The surface this nanobody covers on its target, a bacterial DUF4258 domain-containing protein, is a patch of β-strands with aromatic side chains, bordered by helix ends, short loops and the N-terminus.

Target sequence: MSKIGVHPRVARRHPEVTPEDVAAAMRGMISYRQRPTGEWLAVGLDGRGRLIELVYQYDEEDDFFFVFHGMTPPSGKTLRELGLER

Starting nanobody: QVQLQESGGGLVQAGGSLRLSCAASGRSISTRSIGWYRQAPGKEREFVATINPVGGTFYADSVKGRFTISRDNAKNTVYLQMNSLKPEDTAVYYCAADDPGRYFNRNYASSYDYWGQGTQVTVSS

Co-folded model of the target and the binder:
Amino acid sequence: MSKIGVHPRVARRHPEVTPEDVAAAMRGMISYRQRPTGEWLAVGLDGRGRLIELVYQYDEEDDFFFVFHGMTPPSGKTLRELGLER
Amino acid sequence: QVQLQESGGGLVQAGGSLRLSCAASGRSISTRSIGWYRQAPGKEREFVATINPVGGTFYADSVKGRFTISRDNAKNTVYLQMNSLKPEDTAVYYCAADDPGRYFNRNYASSYDYWGQGTQVTVSS
């Protein structure tokens, strides 16, 4: 069973970010935080060296990461929130 | 809230291998980044390796290709396999874990909230 699932809307809304790019960026996460509502905001490097902004849920029982948002480049707000902007 | 205990250190000849373990208790490590740092006498603590919650790994240039970090969530344990050891690898090795509550950035040691007591690795020539 895959450890990373990707919602189809990610590529639909952002065609330049494929499910494979999302999986690579998840493995290349540099920074993350959990929102008060339980989902996670992150930024990771994909296989092409792009920074990908990600939002995911983690299912602890199944050890499963479900990504329902992915875009590049990350928003300025996301970069500030994650300590990646000077 | 999380306690970390390193083990597996010791004396080894140059070119040899050791495997360090970092056993966590209190809380699961499955949502955490776990890092290894080392400190030689008279030097600042330096980054060695880290593994993120998904299993992505990152290494300092000085150990890349020789050291391998891995995680076993079922055992709540992280390992550092150290091969081709050199005298300059001599240090106390610390494992560290984040608290994933508010914020983590792997580029900063200050992002790690919990630290073990360390295990000594001594590499003789």

Residues are numbered sequentially along each chain, without an antibody numbering scheme. At the start, the binder's CDR1 rests on target Tyr58 and hydrogen bonds to Tyr32. CDR2 covers target Ile4, Phe65 and the helix end from Met26 to Gly28, while CDR3 runs along target Met29 to Tyr32 and reaches Trp40 and Leu82.

Every effect comes from comparing predicted interfaces, so structures and outcomes alike are computed, not measured. Each variant is judged against its parent, the best design up to that point.

The first variant, p.Ser33Met in CDR1, ranks lower than the starting design. Binder Ser33 hydrogen bonds to target Tyr32 through its backbone and its hydroxyl. Methionine keeps the backbone bond and lies against target Met29 and Tyr32, but gives up the side-chain bond. CDR3 also loses hydrogen bonds to the backbone of target Ile30, Tyr32 and Leu82, suggesting that the extra bulk disturbs the neighbouring loop.

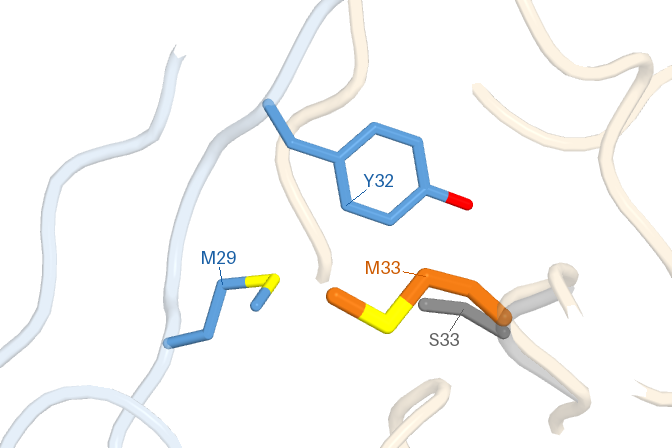
Mutation p.Ser33Met beside target Met29 and Tyr32, with the old side chain in gray, the new one in orange and target residues in blue. The close-ups each come from a single predicted structure, whose polar contacts are dashed; a bond that most other predictions lack is treated as absent in the text.

For p.Arg102Glu in CDR3, the predicted effect is large and positive. The arginine only grazes target Arg33, and glutamate is similarly peripheral, brushing Tyr32 and Arg33. Elsewhere, binder Ser30 gains contact with target Tyr58, Thr31 with target Trp40, and Asn52 with the backbone of target Met26, while binder Tyr103 loses its hydrogen bond to target Leu82. Relief of charge repulsion near Arg33 may contribute in this sequence context, though no salt bridge appears. This variant becomes the parent.

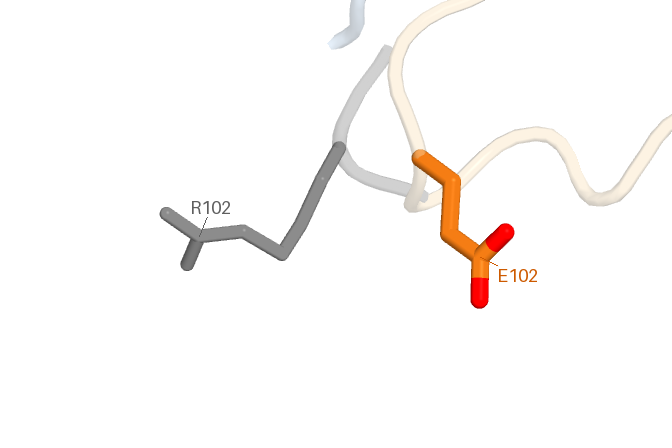
Mutation p.Arg102Glu, with no target residue close enough to be drawn.

Next door, p.Tyr103Thr ranks higher. In the parent, the binder's tyrosine lies against target Arg33 and Glu81. Threonine instead hydrogen bonds to Arg33 and touches Leu82. A compact side chain with a hydroxyl and a methyl group plausibly suits this partly polar, partly greasy spot. The mutation is kept, so the parent now carries Glu102 and Thr103.

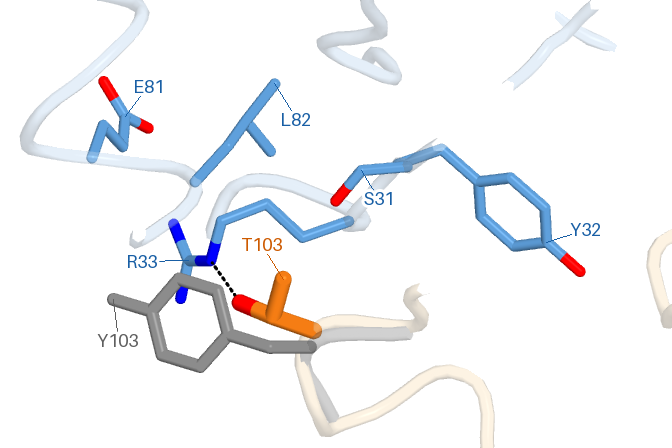
Mutation p.Tyr103Thr among target Ser31, Tyr32, Arg33, Glu81 and Leu82.

Further along CDR3, p.Asn105Ile ranks far lower. Asparagine sits at the fringe of target Ile30, Ser31 and Leu84, and isoleucine adds only glancing contact with Leu82 and Gly83. The parent's hydrogen bond from the backbone of binder Pro53 to target Ser2 disappears. These changes hardly explain so large a drop; asparagine may help shape the loop.

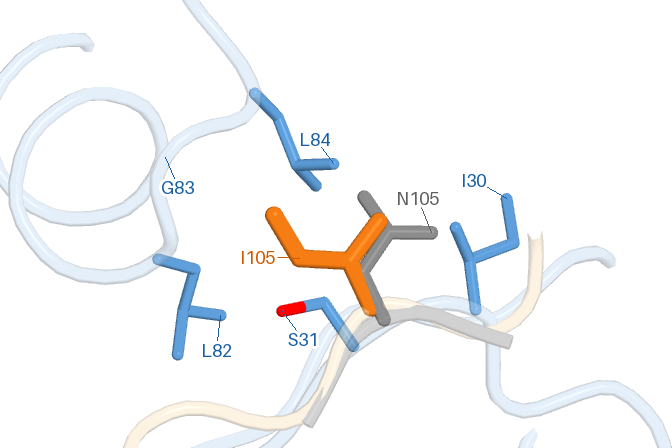
Mutation p.Asn105Ile near target Ile30, Ser31 and Leu82 to Leu84.

The CDR2 mutation p.Val54Leu has a strongly negative predicted effect. Either side chain nestles against target Ile4, Met26, Arg27 and Phe65. With leucine, however, binder Asn52 loses its hydrogen bond to target Met26, and Pro53 its bond to target Ser2. The longer side chain may hold the loop away from a hollow that valine already fills.

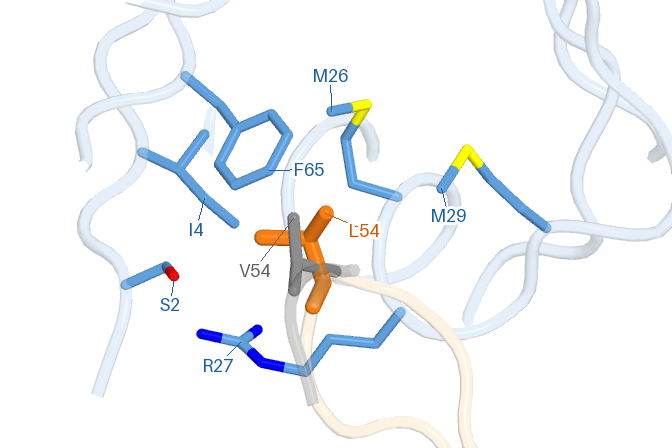
Mutation p.Val54Leu with target Ile4, Met26, Arg27, Phe65 and their neighbours.

Back in CDR1, p.Ser33Asp ranks lower. Aspartate preserves serine's hydrogen bonding to target Tyr32 and also presses against it, but binder Asp98 loses its own bond and packing there. The carboxylates may be competing for the same tyrosine, whereas a small, neutral serine can share it.

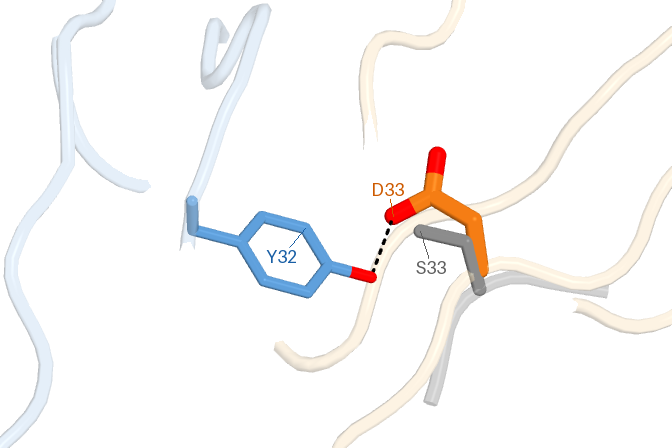
Mutation p.Ser33Asp beside target Tyr32.

With p.Phe104Ile in CDR3, the design ranks far lower. Binder Phe104 lies against target Tyr32 while its backbone hydrogen bonds to Ser31 and to the Tyr32 backbone. Isoleucine loses all of this and touches target Leu82 instead. Binder Pro100 picks up contact with Tyr32, but CDR2 loses contacts with target Ser2, Met26 and Gly28. A β-branched side chain seems a poor substitute for the flat ring along this strand.

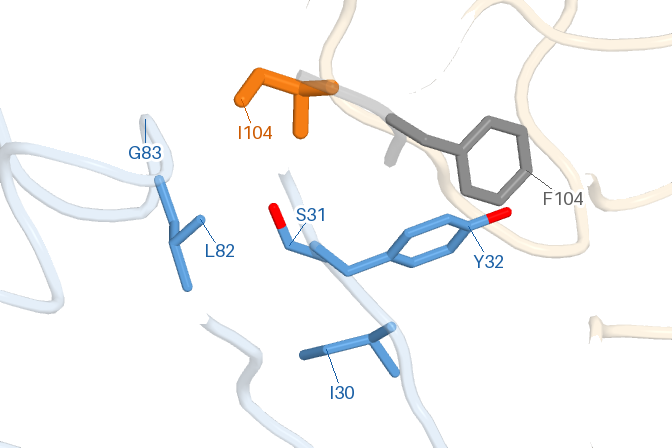
Mutation p.Phe104Ile with target Ile30 to Tyr32, Leu82 and Gly83.

The reversion p.Glu102Arg leaves the ranking essentially unchanged. Either residue only skims target Tyr32 and Arg33. The earlier advantage of glutamate thus appears to depend on context, showing beside binder Tyr103 but fading beside Thr103. Binder Pro53 loses its bond to target Ser2 here too, so that loss alone is unlikely to explain the large drops elsewhere. The parent keeps Glu102.

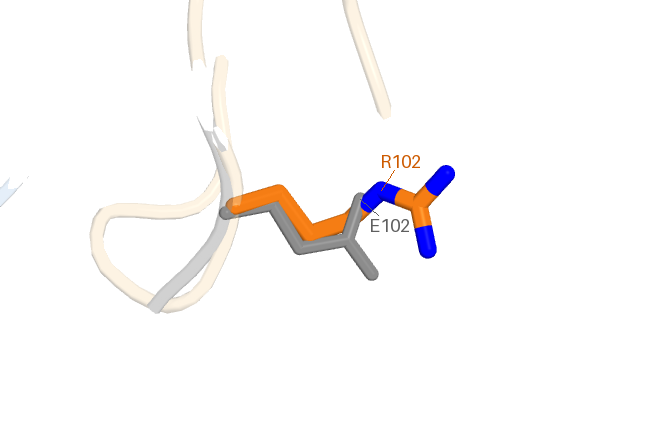
Mutation p.Glu102Arg, with no target residue near enough to appear.

Lengthening a CDR3 acid through p.Asp98Glu has a large negative predicted effect. Glutamate, like aspartate, hydrogen bonds to target Tyr32 and rests against it, and binder Thr103 even gains packing with target Arg33. The contacts do not explain the result, although the extra methylene might force a strained geometry.

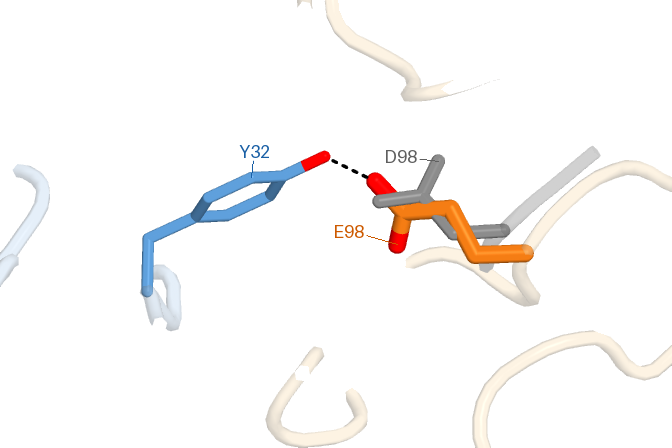
Mutation p.Asp98Glu next to target Tyr32.

In CDR2, p.Gly56Val ranks far lower. Glycine scarcely reaches target Arg27, whereas valine leans on Met1 and Arg27. New backbone bonds link binder Val54 to target Ser2 and binder Pro100 to target Gln34. In exchange, binder Asn52, Pro53 and Val54 lose their respective contacts with target Met26, Ser2 and Ile4. Valine probably reshapes a turn that relies on glycine's flexibility.

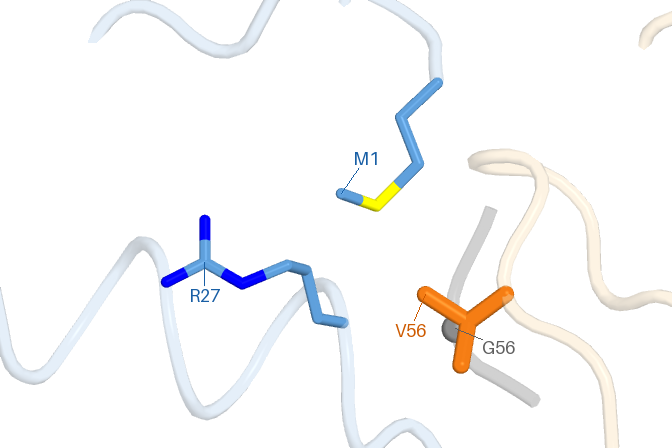
Mutation p.Gly56Val near target Met1 and Arg27.

The predicted effect of p.Phe104Tyr is negative. Tyrosine retains the backbone bonds to target Ser31 and Tyr32, along with the packing against Tyr32. Target Ser2 switches hydrogen bond partners, from binder Pro53 to framework Asn73. The added hydroxyl makes no new bond to the target, so it may bring a cost in space or desolvation with nothing in return.

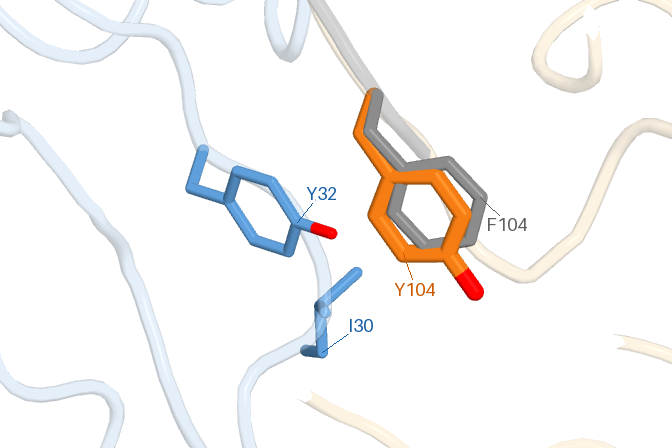
Mutation p.Phe104Tyr beside target Ile30 and Tyr32.

Removing that side chain with p.Phe104Gly ranks far lower. Glycine keeps the backbone bond to target Ser31 but leaves Tyr32 and pairs with the backbone of Leu82. CDR2 rearranges its contacts, and binder Asp98 no longer rests against target Tyr32. The ring appears to help set the position of the wider interface.

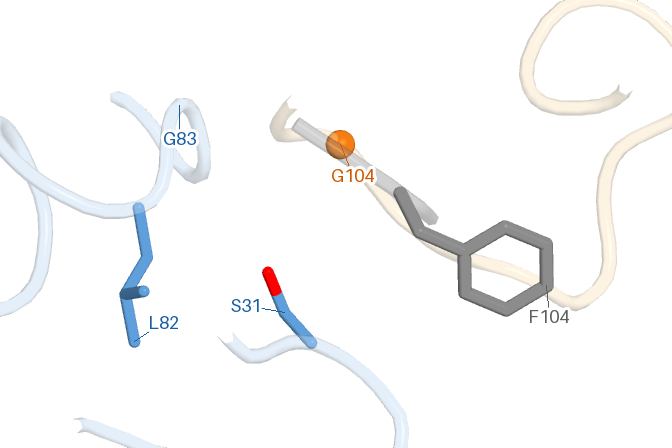
Mutation p.Phe104Gly with target Ser31, Leu82 and Gly83, the parent binder being laid onto the variant's pose.

The CDR2 variant p.Gly55Leu ranks far below the parent. Glycine makes only faint contact with target Met1. With leucine, the binder cannot be placed reliably on the target, so there are no new contacts to interpret. The turn may lack room for a side chain, or need backbone angles that favor glycine.

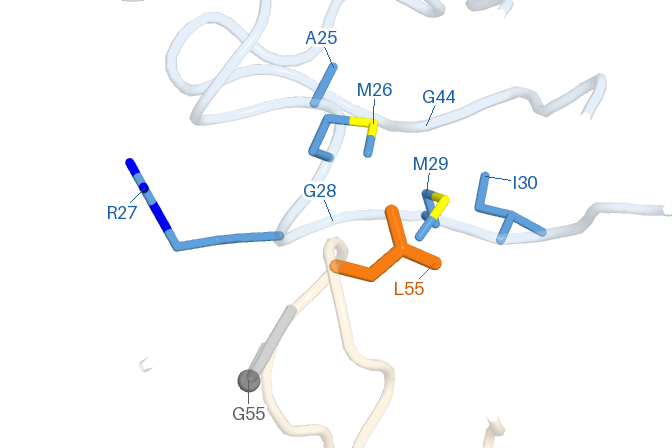
The p.Gly55Leu variant laid onto the parent's pose, near target Ala25 to Ile30 and Gly44.

In CDR1, p.Thr31Val has a roughly neutral predicted effect. Valine has nearly the shape of threonine and sits against the same target residues, Trp40 and Tyr58, though binder Pro53 loses its bond to target Ser2. Shape seems to matter more here than the hydroxyl. The parent retains Thr31.

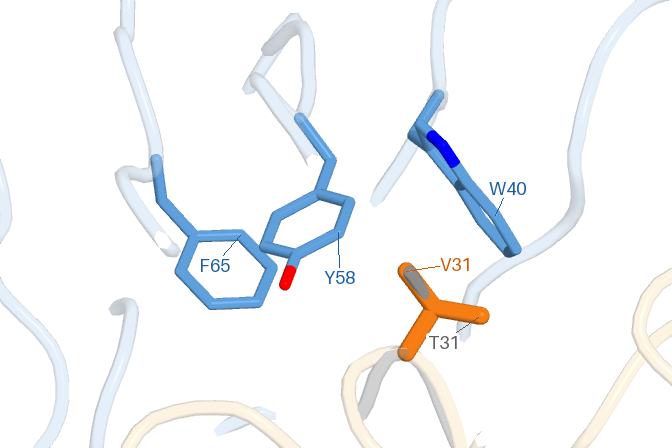
Mutation p.Thr31Val among target Trp40, Tyr58 and Phe65.

For p.Asn105Ser, the predicted effect is strongly negative. Serine makes a hydrogen bond to target Ser31, which asparagine only brushes, while binder Pro53 lets go of target Ser2. Again the contacts offer little explanation. Since a small polar residue and a hydrophobic one both fare poorly here, a structural role for asparagine within CDR3 is a reasonable inference.

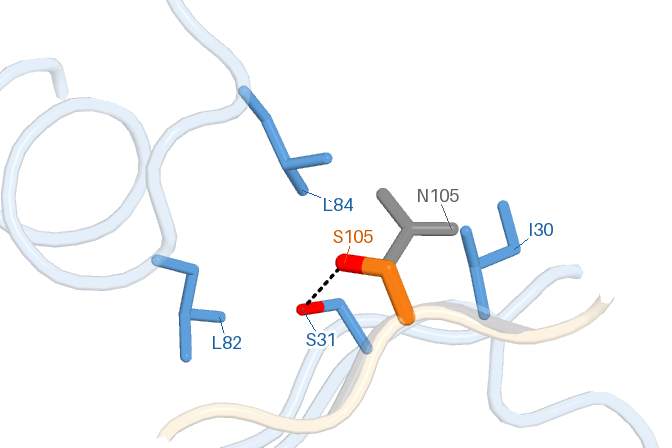
Mutation p.Asn105Ser near target Ile30, Ser31, Leu82 and Leu84.

The variant p.Phe104Met ranks far lower. Methionine maintains the backbone bonds to target Ser31 and Tyr32 and still touches Tyr32. However, binder Asp98 loses its packing on that tyrosine, and Pro53 its bond to target Ser2. A flexible hydrophobic chain apparently cannot give the support of a rigid ring, which fits the milder penalty for tyrosine.

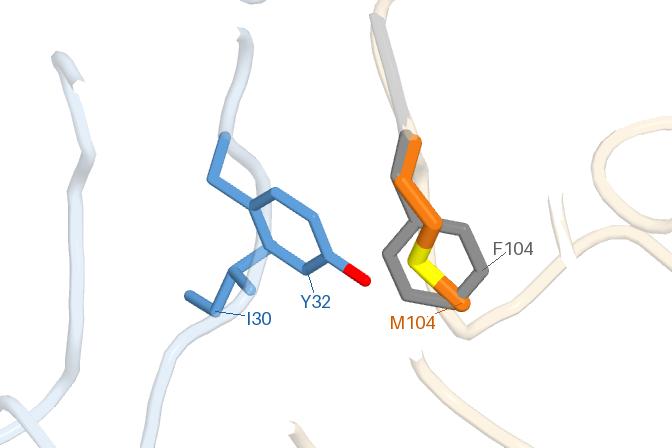
Mutation p.Phe104Met alongside target Ile30 and Tyr32.

With p.Thr31Arg, the design ranks lower. Arginine stays against target Tyr58 but loses threonine's contact with Trp40. Binder Ser30 trades its packing on target Tyr58 for a hydrogen bond to Glu60, and CDR2 loses contacts with target Ser2 and Ile4. A long, charged side chain probably fits this aromatic patch less snugly than a compact one.

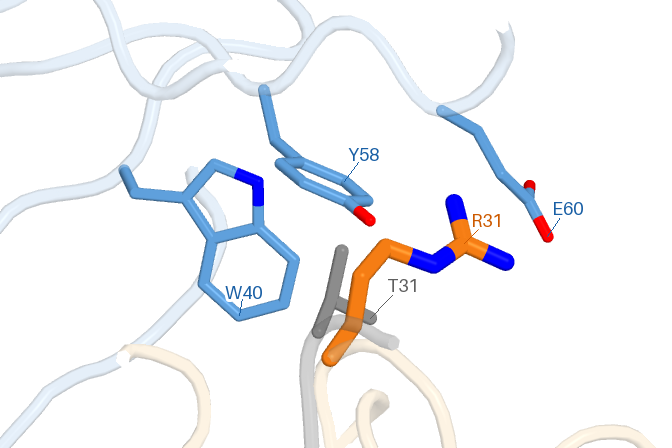
Mutation p.Thr31Arg with target Trp40, Tyr58 and Glu60.

In CDR2, p.Phe58Asp has a negative predicted effect. Phenylalanine covers target Gly28, where the lack of a side chain lets a ring approach the backbone. Aspartate finds no lasting contact, and binder Arg106 loses its hydrogen bond to the backbone of target Met29. The short acid seems unable to replace that cover.

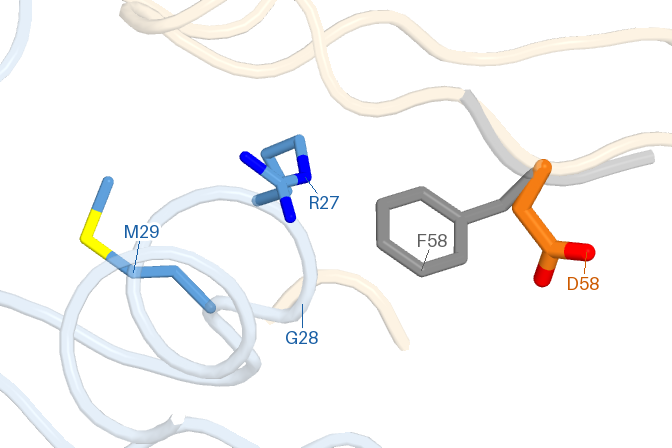
Mutation p.Phe58Asp near target Arg27, Gly28 and Met29.

The mutation p.Asp98Phe ranks far lower. Phenylalanine lies against target Tyr32 and also reaches Trp40, but cannot make aspartate's hydrogen bond to Tyr32. Because glutamate keeps that bond and also falls far behind, the position probably calls for short reach as well as polarity.

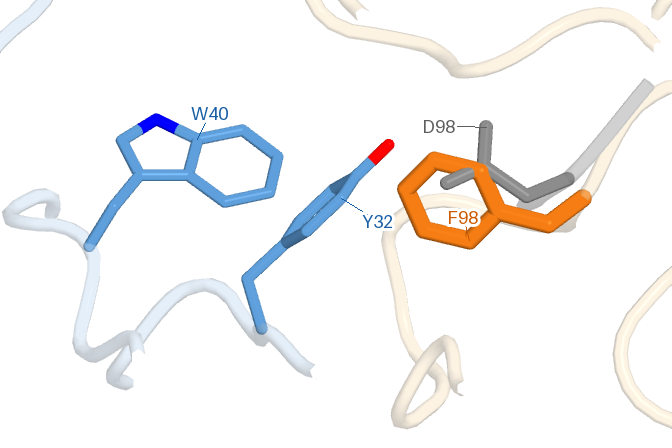
Mutation p.Asp98Phe beside target Tyr32 and Trp40.

The best design overall carries p.Arg102Glu and p.Tyr103Thr. It ranks far higher than the starting nanobody, and its interface is predicted with confidence.

Final sequence: QVQLQESGGGLVQAGGSLRLSCAASGRSISTRSIGWYRQAPGKEREFVATINPVGGTFYADSVKGRFTISRDNAKNTVYLQMNSLKPEDTAVYYCAADDPGETFNRNYASSYDYWGQGTQVTVSS

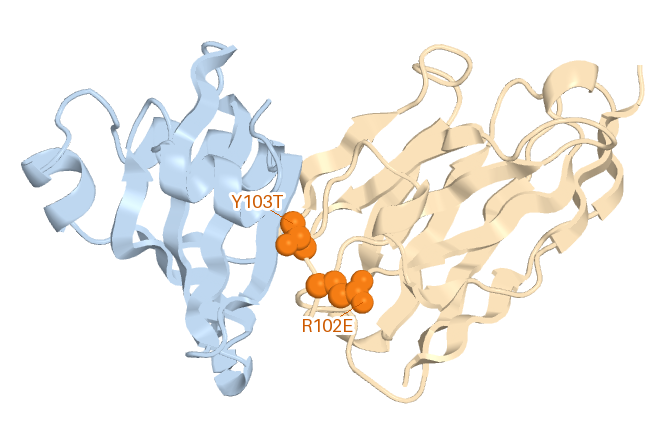
The whole final complex, with the target in pale blue, the binder in pale orange and the side chains that differ from the start as orange spheres.

The predictions favor a binder that surrounds target Tyr32 and pairs its own backbone with the strand from Ile30 to Tyr32, here through binder Phe104 and Arg106. Around that tyrosine they prefer a small, neutral serine at binder position 33, a short aspartate at 98 and a plain aromatic ring at 104. Threonine at binder position 103 suits the mixed surface of target Arg33 and Leu82, and once it is present, glutamate and arginine do about equally well at 102.

On the hydrophobic patches, the predictions favor a close match in size: threonine or valine at binder position 31 against target Trp40 and Tyr58, valine at 54 against target Ile4 and Phe65, and phenylalanine at 58 over target Gly28. They disfavor bulky replacements for binder Gly55 and Gly56, and isoleucine or serine in place of Asn105, even though these positions hardly meet the target. They also argue against lengthening side chains that already fit, since a single extra carbon at binder position 54 or 98 carries a large predicted cost.